# Substitutions in a minibinder against a bacterial CxxH/CxxC protein

Target, a bacterial CxxH/CxxC protein: MAVPNPQLDMECCTGIHTEHLCYMVSQGFDVSDEQEYKALVENAEYKCRHCGRVAGSNANLCVPVPL

Starting minibinder: PSELEREALRIARNGPGYKGKMKVNLLFQAELERLLRERGVSVEEAIKRLQASFRAVMIMVKEDGGALTERHVRELVRRMEEIIENN

Folding the sequences together gives this model.
């Protein structure tokens, strides 16, 4: 039985997955290049099952599921 | 470190957005991995420390107007050297 997100898994990708939002945040690109980061999050169609971040492309998420 | 700095600045000038900064960070990570593997030291914790260093420097980049400059590259080198020395 799947647990319906009772506590978000905050151990989403922190490695070298350079196209993933979690990688970008770990390196600070959400701060240094805020507008570019926001563009990746806009018009979200996918959500990462692990960290809950959303993106317009599943390529930017470690474990993408459709919204 | 001088060759690393020159390559990092070349990359930053050619790509000033986050993709350029990402390539700079990958360059530093590859160099850290190379140096630590020569010493037979596990790289996993060092990479985490380097990631924290990248984030700290990217905050400085934002405060300085958003461009990755020589000052930031020198700071990344200094922080990477500390990581190496503490292993």
């Amino acid at each position: 039985m799947a647990v319906p997100n009772p506590q978000l898994d905050m151990e989403c990708c922190t490695g070298i997955h350079t196209e993933h939002l979690c990688y970008m945040v770990s390196q600070g690109f959400d701060v240094s290049d805020e507008q570019e980061y926001k563009a990746l999050v806009e018009n979200a169609e996918y959500k990462c099952r692990h960290c809950g971040r959303v993106a317009g492309s599943n390529a930017n998420l470690c474990v993408p599921v459709p919204l | 470190p001088s060759e690393l700095e020159r390559e990092a600045l070349r990359i930053a000038r050619n790509g000033p957005g986050y993709k350029g900064k990402m390539k700079v960070n990958l360059l530093f990570q590859a160099e850290l991995e190379r140096l630590l593997r020569e010493r037979g030291v596990s790289v996993e914790e060092a990479i985490k420390r380097l990631q924290a260093s990248f984030r700290a420097v990217m905050i400085m980049v934002k405060e300085d107007g958003g461009a990755l400059t020589e000052r930031h590259v020198r700071e990344l080198v200094r922080r990477m050297e500390e990581i190496i020395e503490n292993n």

All structures and binding outcomes below were predicted computationally, not measured.

## Lys21→Val

Lys21→Val, in binder helix 2, greatly reduced predicted binding relative to the starting design, the initial reference. Lys21 had rested against target Phe29 and Ser32 and formed a salt bridge with Asp33. The mutant could not be placed reliably, but valine presumably lacked the necessary reach and charge.

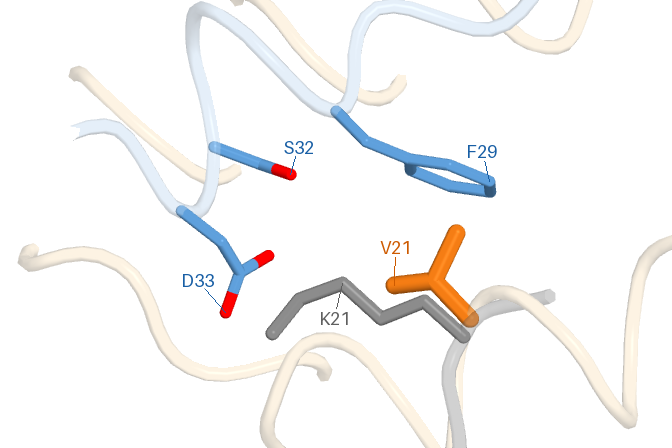
Lys21→Val overlaid on the reference pose near target Phe29, Ser32 and Asp33, with the old side chain gray, the new one orange and target residues blue. Each close-up shows one of several predicted models, with close polar atoms joined by dashes; a bond that most other predictions lack is treated as absent in the text.

## Lys21→Phe, Leu26→Ile and Gly66→Arg

Predicted binding fell sharply with Lys21→Phe, Leu26→Ile and Gly66→Arg. In the reference, Leu26 of helix 2 touched target Thr18, and loop residue Gly66 grazed target Ser32. No dependable pose emerged; losing the Lys21 salt bridge was one possible cause.

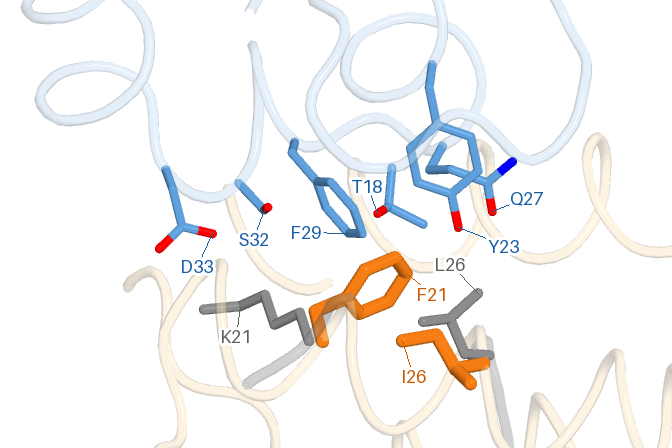
Lys21→Phe and Leu26→Ile overlaid on the reference pose near target Thr18, Phe29 and Asp33.

## Met58→Leu

Met58→Leu, in helix 3, reduced predicted binding. Methionine had lain across target Gly28, Phe29 and Ser32. Branched leucine may have followed this surface less well than a flexible, unbranched chain, although the mutant's pose was uncertain.

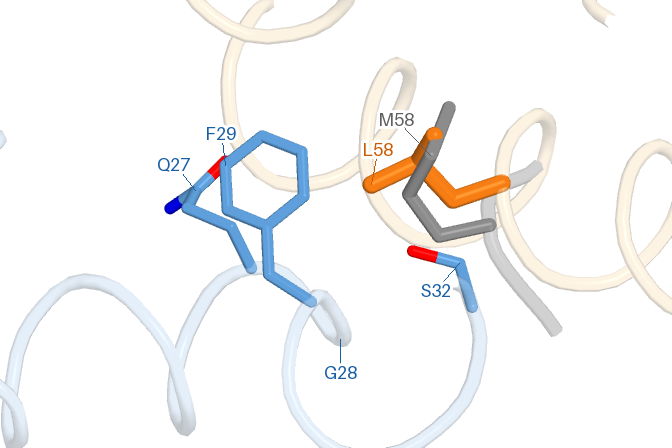
Met58→Leu beside target Gly28, Phe29 and Ser32.

## Tyr18→Arg

With Tyr18→Arg in helix 2, predicted binding was essentially unchanged, and the reference was retained. Arginine preserved tyrosine's contacts with target Met24, Phe29, Asp33 and Glu36 and added salt bridges to Glu19 and Glu36, but lost a backbone hydrogen bond to Glu36. Binder Asn25 also left target Phe29 and gained a hydrogen bond to Tyr23. Gains and losses may have cancelled.

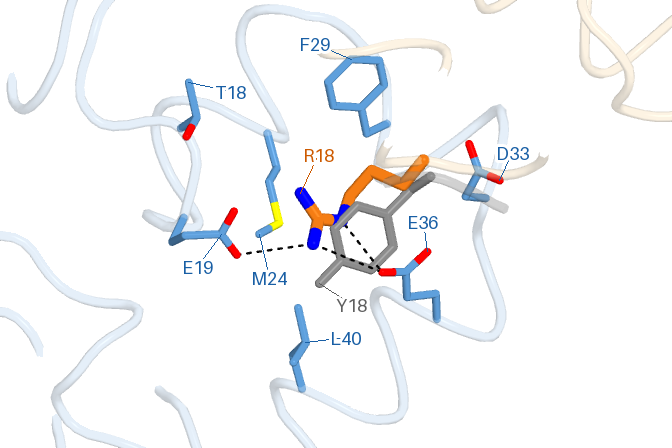
Tyr18→Arg among target Glu19, Met24, Phe29, Asp33 and Glu36.

## Tyr18→Arg, Lys21→His and Asn25→Tyr

Combining Tyr18→Arg, Lys21→His and Asn25→Tyr reduced predicted binding. Asn25, in helix 2, had hydrogen-bonded to target Gln27 and touched Phe29. The pose was unreliable, but short, largely neutral histidine seemed a poor replacement for the lysine paired with target Asp33.

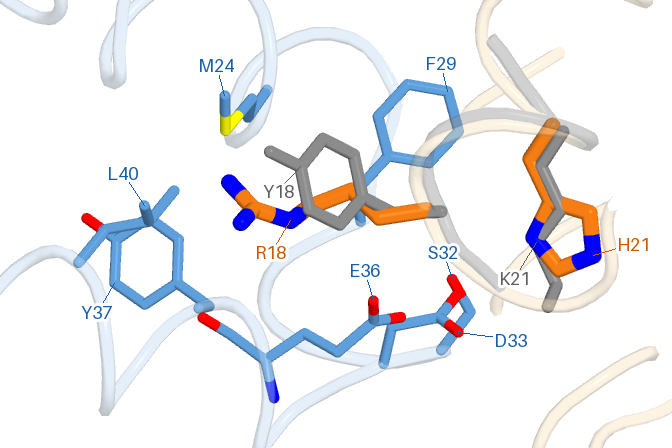
Tyr18→Arg and Lys21→His overlaid on the reference pose near target Met24, Phe29, Asp33 and Glu36.

## Tyr18→Arg, Lys21→His and Asn25→Phe

The mutant carrying Tyr18→Arg, Lys21→His and Asn25→Phe also had reduced predicted binding and an uncertain pose. Neither aromatic residue at binder position 25 thus succeeded alongside Arg18 and His21.

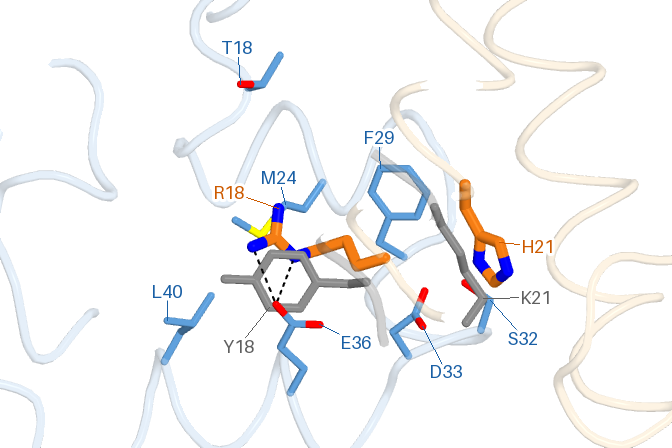
Tyr18→Arg and Lys21→His beside target Met24, Phe29, Asp33 and Glu36.

## Lys21→Met, Phe54→Trp and Lys62→Phe

A large reduction in predicted binding followed Lys21→Met, Phe54→Trp and Lys62→Phe. In helix 3, Phe54 had touched target Gln27, while Lys62 had contacted Val31 and paired with Glu34. Removing both lysines' charges may explain why no convincing pose was found, though the bulkier tryptophan could have contributed.

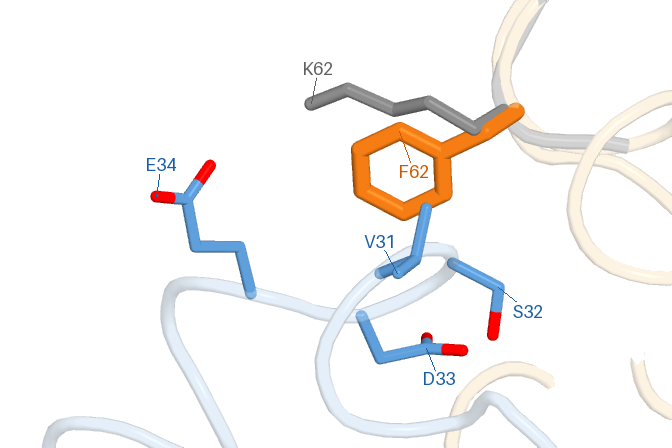
Lys62→Phe overlaid on the reference pose near target Val31 and Glu34.

## Arg55→Met, Met58→Arg and Lys62→Ile

Arg55→Met, Met58→Arg and Lys62→Ile, all in helix 3, greatly reduced predicted binding. Arg55 had hydrogen-bonded to the backbone of target Val25, touched Gln27 and Gly28, and paired with Asp30. The mutant, which could not be positioned reliably, removed the charged partners of target Asp30 and Glu34 and put a charge where methionine had met Phe29. Any of these might have been costly.

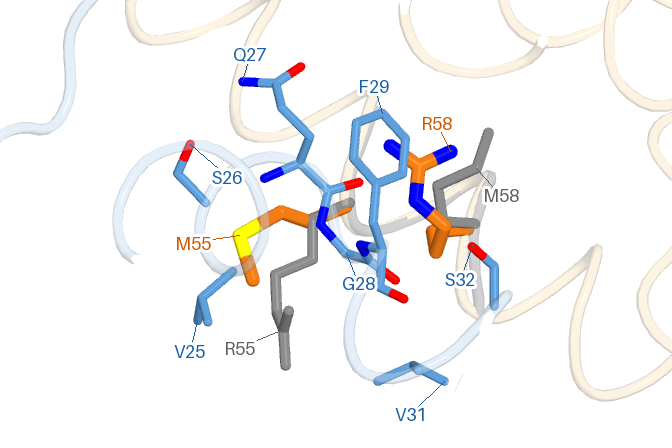
Met58→Arg and Arg55→Met overlaid on the reference pose near target Val25, Gly28 and Phe29.

## Lys21→Ala, Met22→Leu and Phe54→Thr

Predicted binding dropped steeply with Lys21→Ala, Met22→Leu and Phe54→Thr. Met22, in helix 2, had nestled against target Thr18, Tyr23 and Phe29. The pose was uncertain, and lost packing could not be distinguished from the lost Lys21 charge.

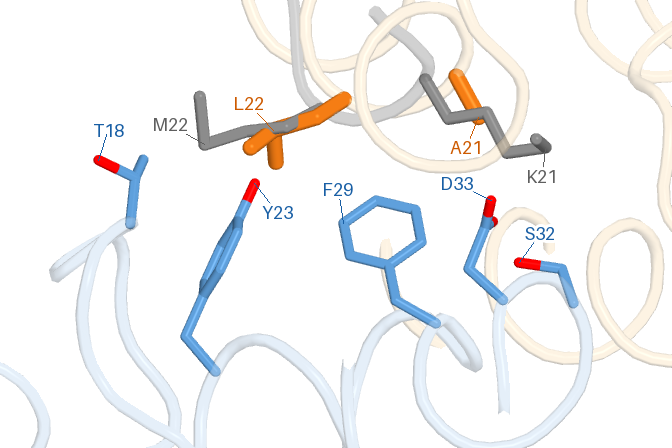
Met22→Leu and Lys21→Ala overlaid on the reference pose near target Thr18, Tyr23, Phe29 and Asp33.

## Tyr18→Arg, Phe54→Tyr and Arg55→Ser

Together, Tyr18→Arg, Phe54→Tyr and Arg55→Ser greatly reduced predicted binding, leaving no trustworthy pose. Arg18 had been tolerated alone, so the helix 3 substitutions were likelier causes. Serine, in particular, could not form arginine's salt bridge with target Asp30.

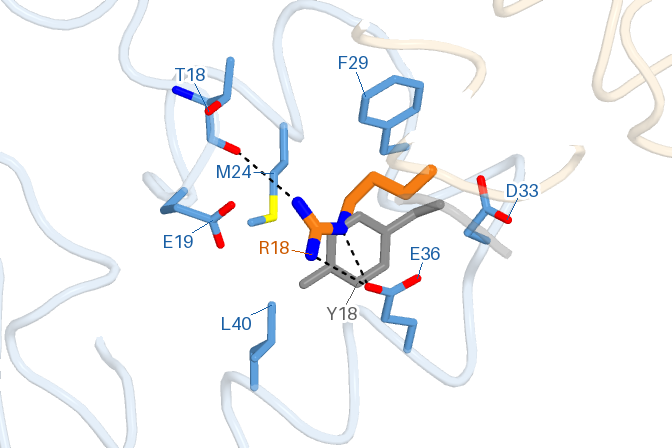
Tyr18→Arg beside target Glu19, Met24, Asp33 and Glu36.

## Asn25→Tyr

Asn25→Tyr improved predicted binding, and this mutant became the reference. The ring lay against target Gln27, replacing asparagine's hydrogen bond to that residue and its contact with Phe29. Binder Met22, Phe54 and Val61 gained contacts with target Met24, Phe29 and Ser32, respectively, suggesting a closer overall fit. The earlier loss with Tyr25 therefore probably arose from His21, alone or with Arg18.

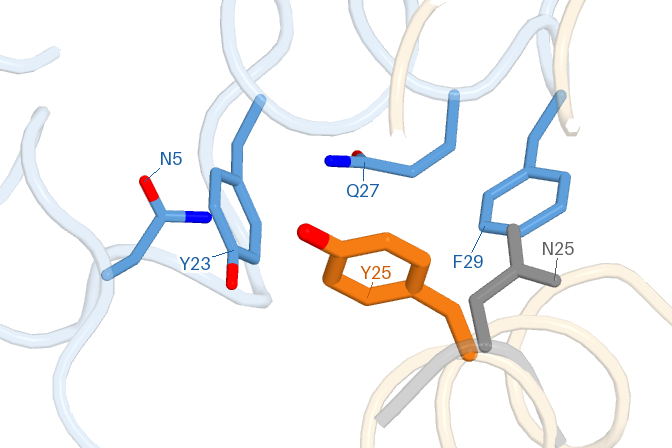
Asn25→Tyr near target Tyr23, Gln27 and Phe29, with the old binder overlaid on the new pose.

## Arg55→Ile

Against the Tyr25 reference, Arg55→Ile reduced predicted binding. Isoleucine touched target Ser26 and Gln27 but lost the Asp30 salt bridge and the hydrogen bonds to the Val25 and Gln27 backbones. Nonpolar contact, including a new one between binder Tyr25 and target Phe29, apparently did not compensate.

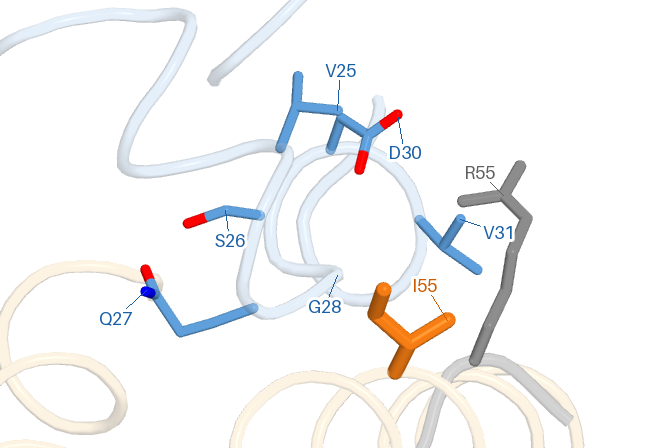
Arg55→Ile beside target Val25, Ser26, Gln27 and Asp30.

## Lys21→Glu

Lys21→Glu caused a large reduction in predicted binding. No reliable pose was obtained, but glutamate would be expected to repel target Asp33. Like the neutral replacements, it could not supply lysine's salt bridge.

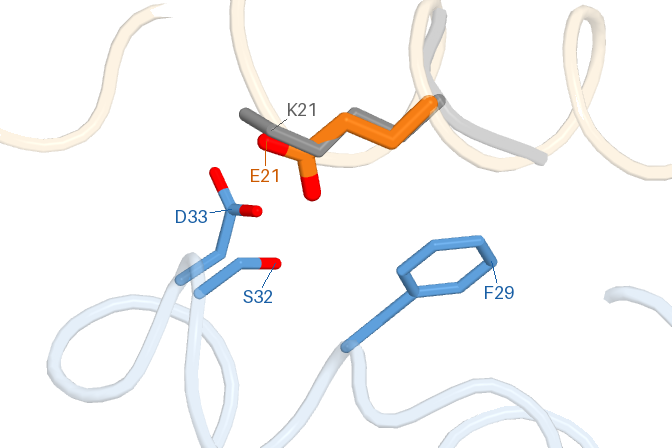
Lys21→Glu overlaid on the reference pose near target Phe29, Ser32 and Asp33.

## Arg55→His

Predicted binding was reduced by Arg55→His. Histidine kept the main-chain hydrogen bond with target Gln27 and the Gly28 contact, but engaged neither Val25 nor Asp30, and binder Met22 lost target Met24. As with isoleucine, arginine's reach and charge appeared to be missed.

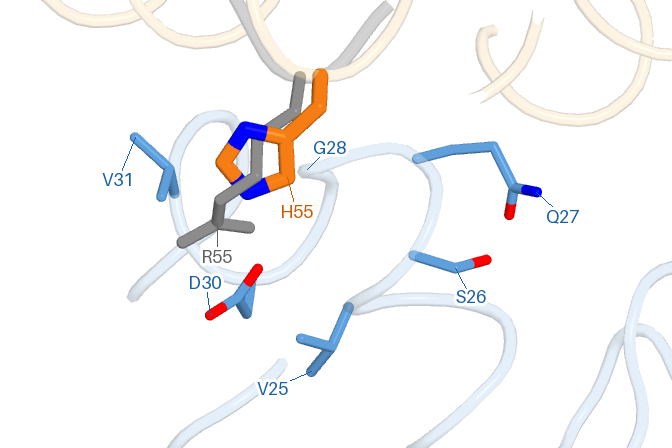
Arg55→His beside target Val25, Gln27, Gly28 and Asp30.

## Tyr25→His

Tyr25→His improved predicted binding and was carried forward as the reference. Histidine remained against target Gln27 while also contacting and hydrogen-bonding to Tyr23, suggesting that a smaller polar ring suited this site. Binder Tyr18 gained a hydrogen bond to the backbone of target Thr18, and binder Gln51 reached target Gln27, although binder Met22 lost target Met24 and Phe29.

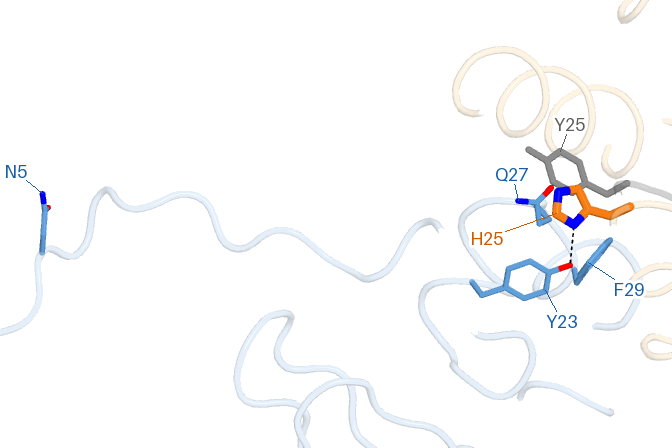
Tyr25→His beside target Tyr23, Gln27 and Phe29.

## Phe54→Ile

In the His25 reference, Phe54→Ile reduced predicted binding. Both side chains touched target Gln27 and Phe29, so the contacts did not explain the difference. A flat aromatic face may have covered them better.

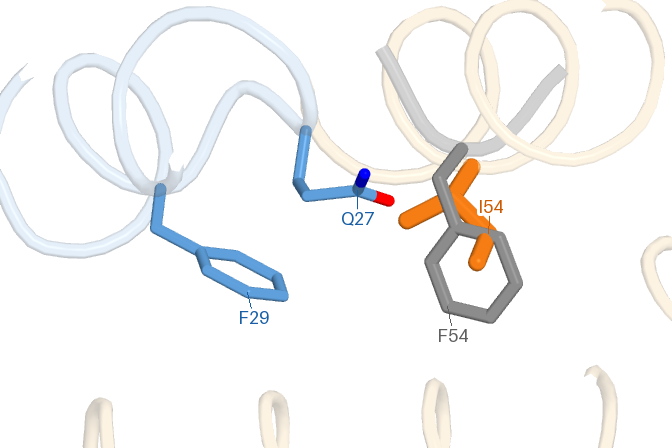
Phe54→Ile beside target Gln27 and Phe29.

## Tyr18→Ile, Met22→Val and Gln29→Lys

With Tyr18→Ile, Met22→Val and Gln29→Lys, all in helix 2, predicted binding improved, and the mutant became the reference. Ile18 kept target Met24, Phe29 and Asp33 and added packing against Glu36, while giving up the Tyr23 contact and hydrogen bonds to Thr18 and Asp33. Val22 retained target Thr18 and Tyr23 and regained Phe29. Binder position 29 stayed peripheral, brushing target Thr14 and Gly15 instead of Ile16. Compact branched side chains may have fitted better around target Phe29, but no single substitution could be credited.

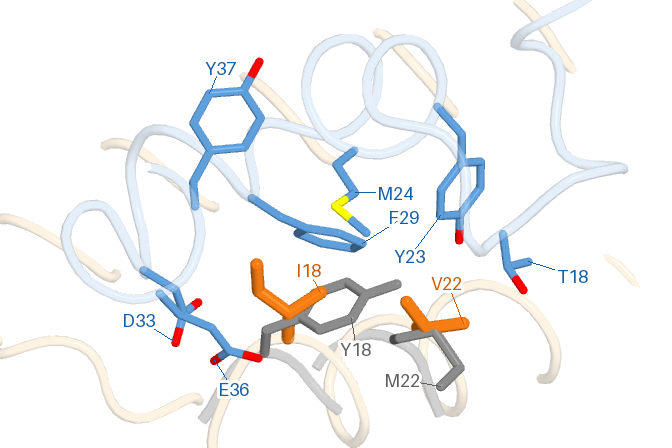
Tyr18→Ile and Met22→Val among target Thr18, Tyr23, Met24, Phe29, Asp33 and Glu36.

## The resulting design

The best design carried Tyr18→Ile, Met22→Val, Asn25→His and Gln29→Lys. Its predicted binding was greatly improved over the start, and its interface was modelled with confidence.

Final sequence: PSELEREALRIARNGPGIKGKVKVHLLFKAELERLLRERGVSVEEAIKRLQASFRAVMIMVKEDGGALTERHVRELVRRMEEIIENN

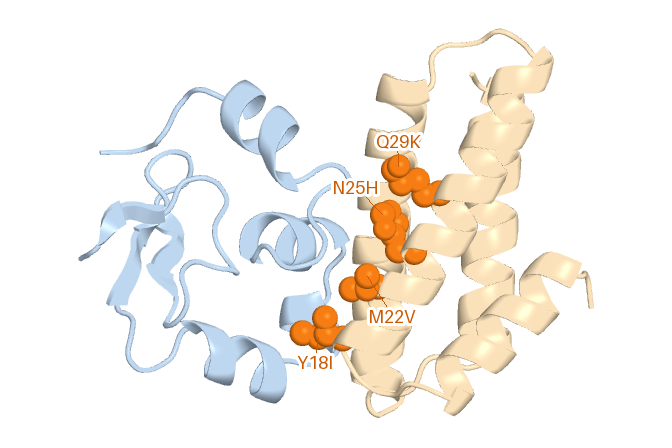
The whole final complex, with the target pale blue, the binder pale orange and side chains differing from the start as orange spheres.

## What the predictions favored

The predictions favored hydrophobic packing around target Phe29, flanked by salt bridges. Binder Lys21, Arg55 and Lys62 supplied long, positive side chains to target Asp33, Asp30 and Glu34, respectively. Every mutant lacking one of them fared worse, although Lys62 was never replaced alone.

Around target Phe29, binder position 54 preferred phenylalanine to isoleucine, and position 58 preferred methionine to leucine. Ile18 and Val22 fitted well as a pair, but were tested only together and with Lys29. Binder position 25 favored a ring against target Gln27, best of all histidine, which also hydrogen-bonded to Tyr23.

The changes to avoid, by these predictions, were neutralizing or reversing the charge at binder position 21, replacing Arg55 with a shorter, uncharged residue, and introducing the branched aliphatic side chains tried at positions 54 and 58.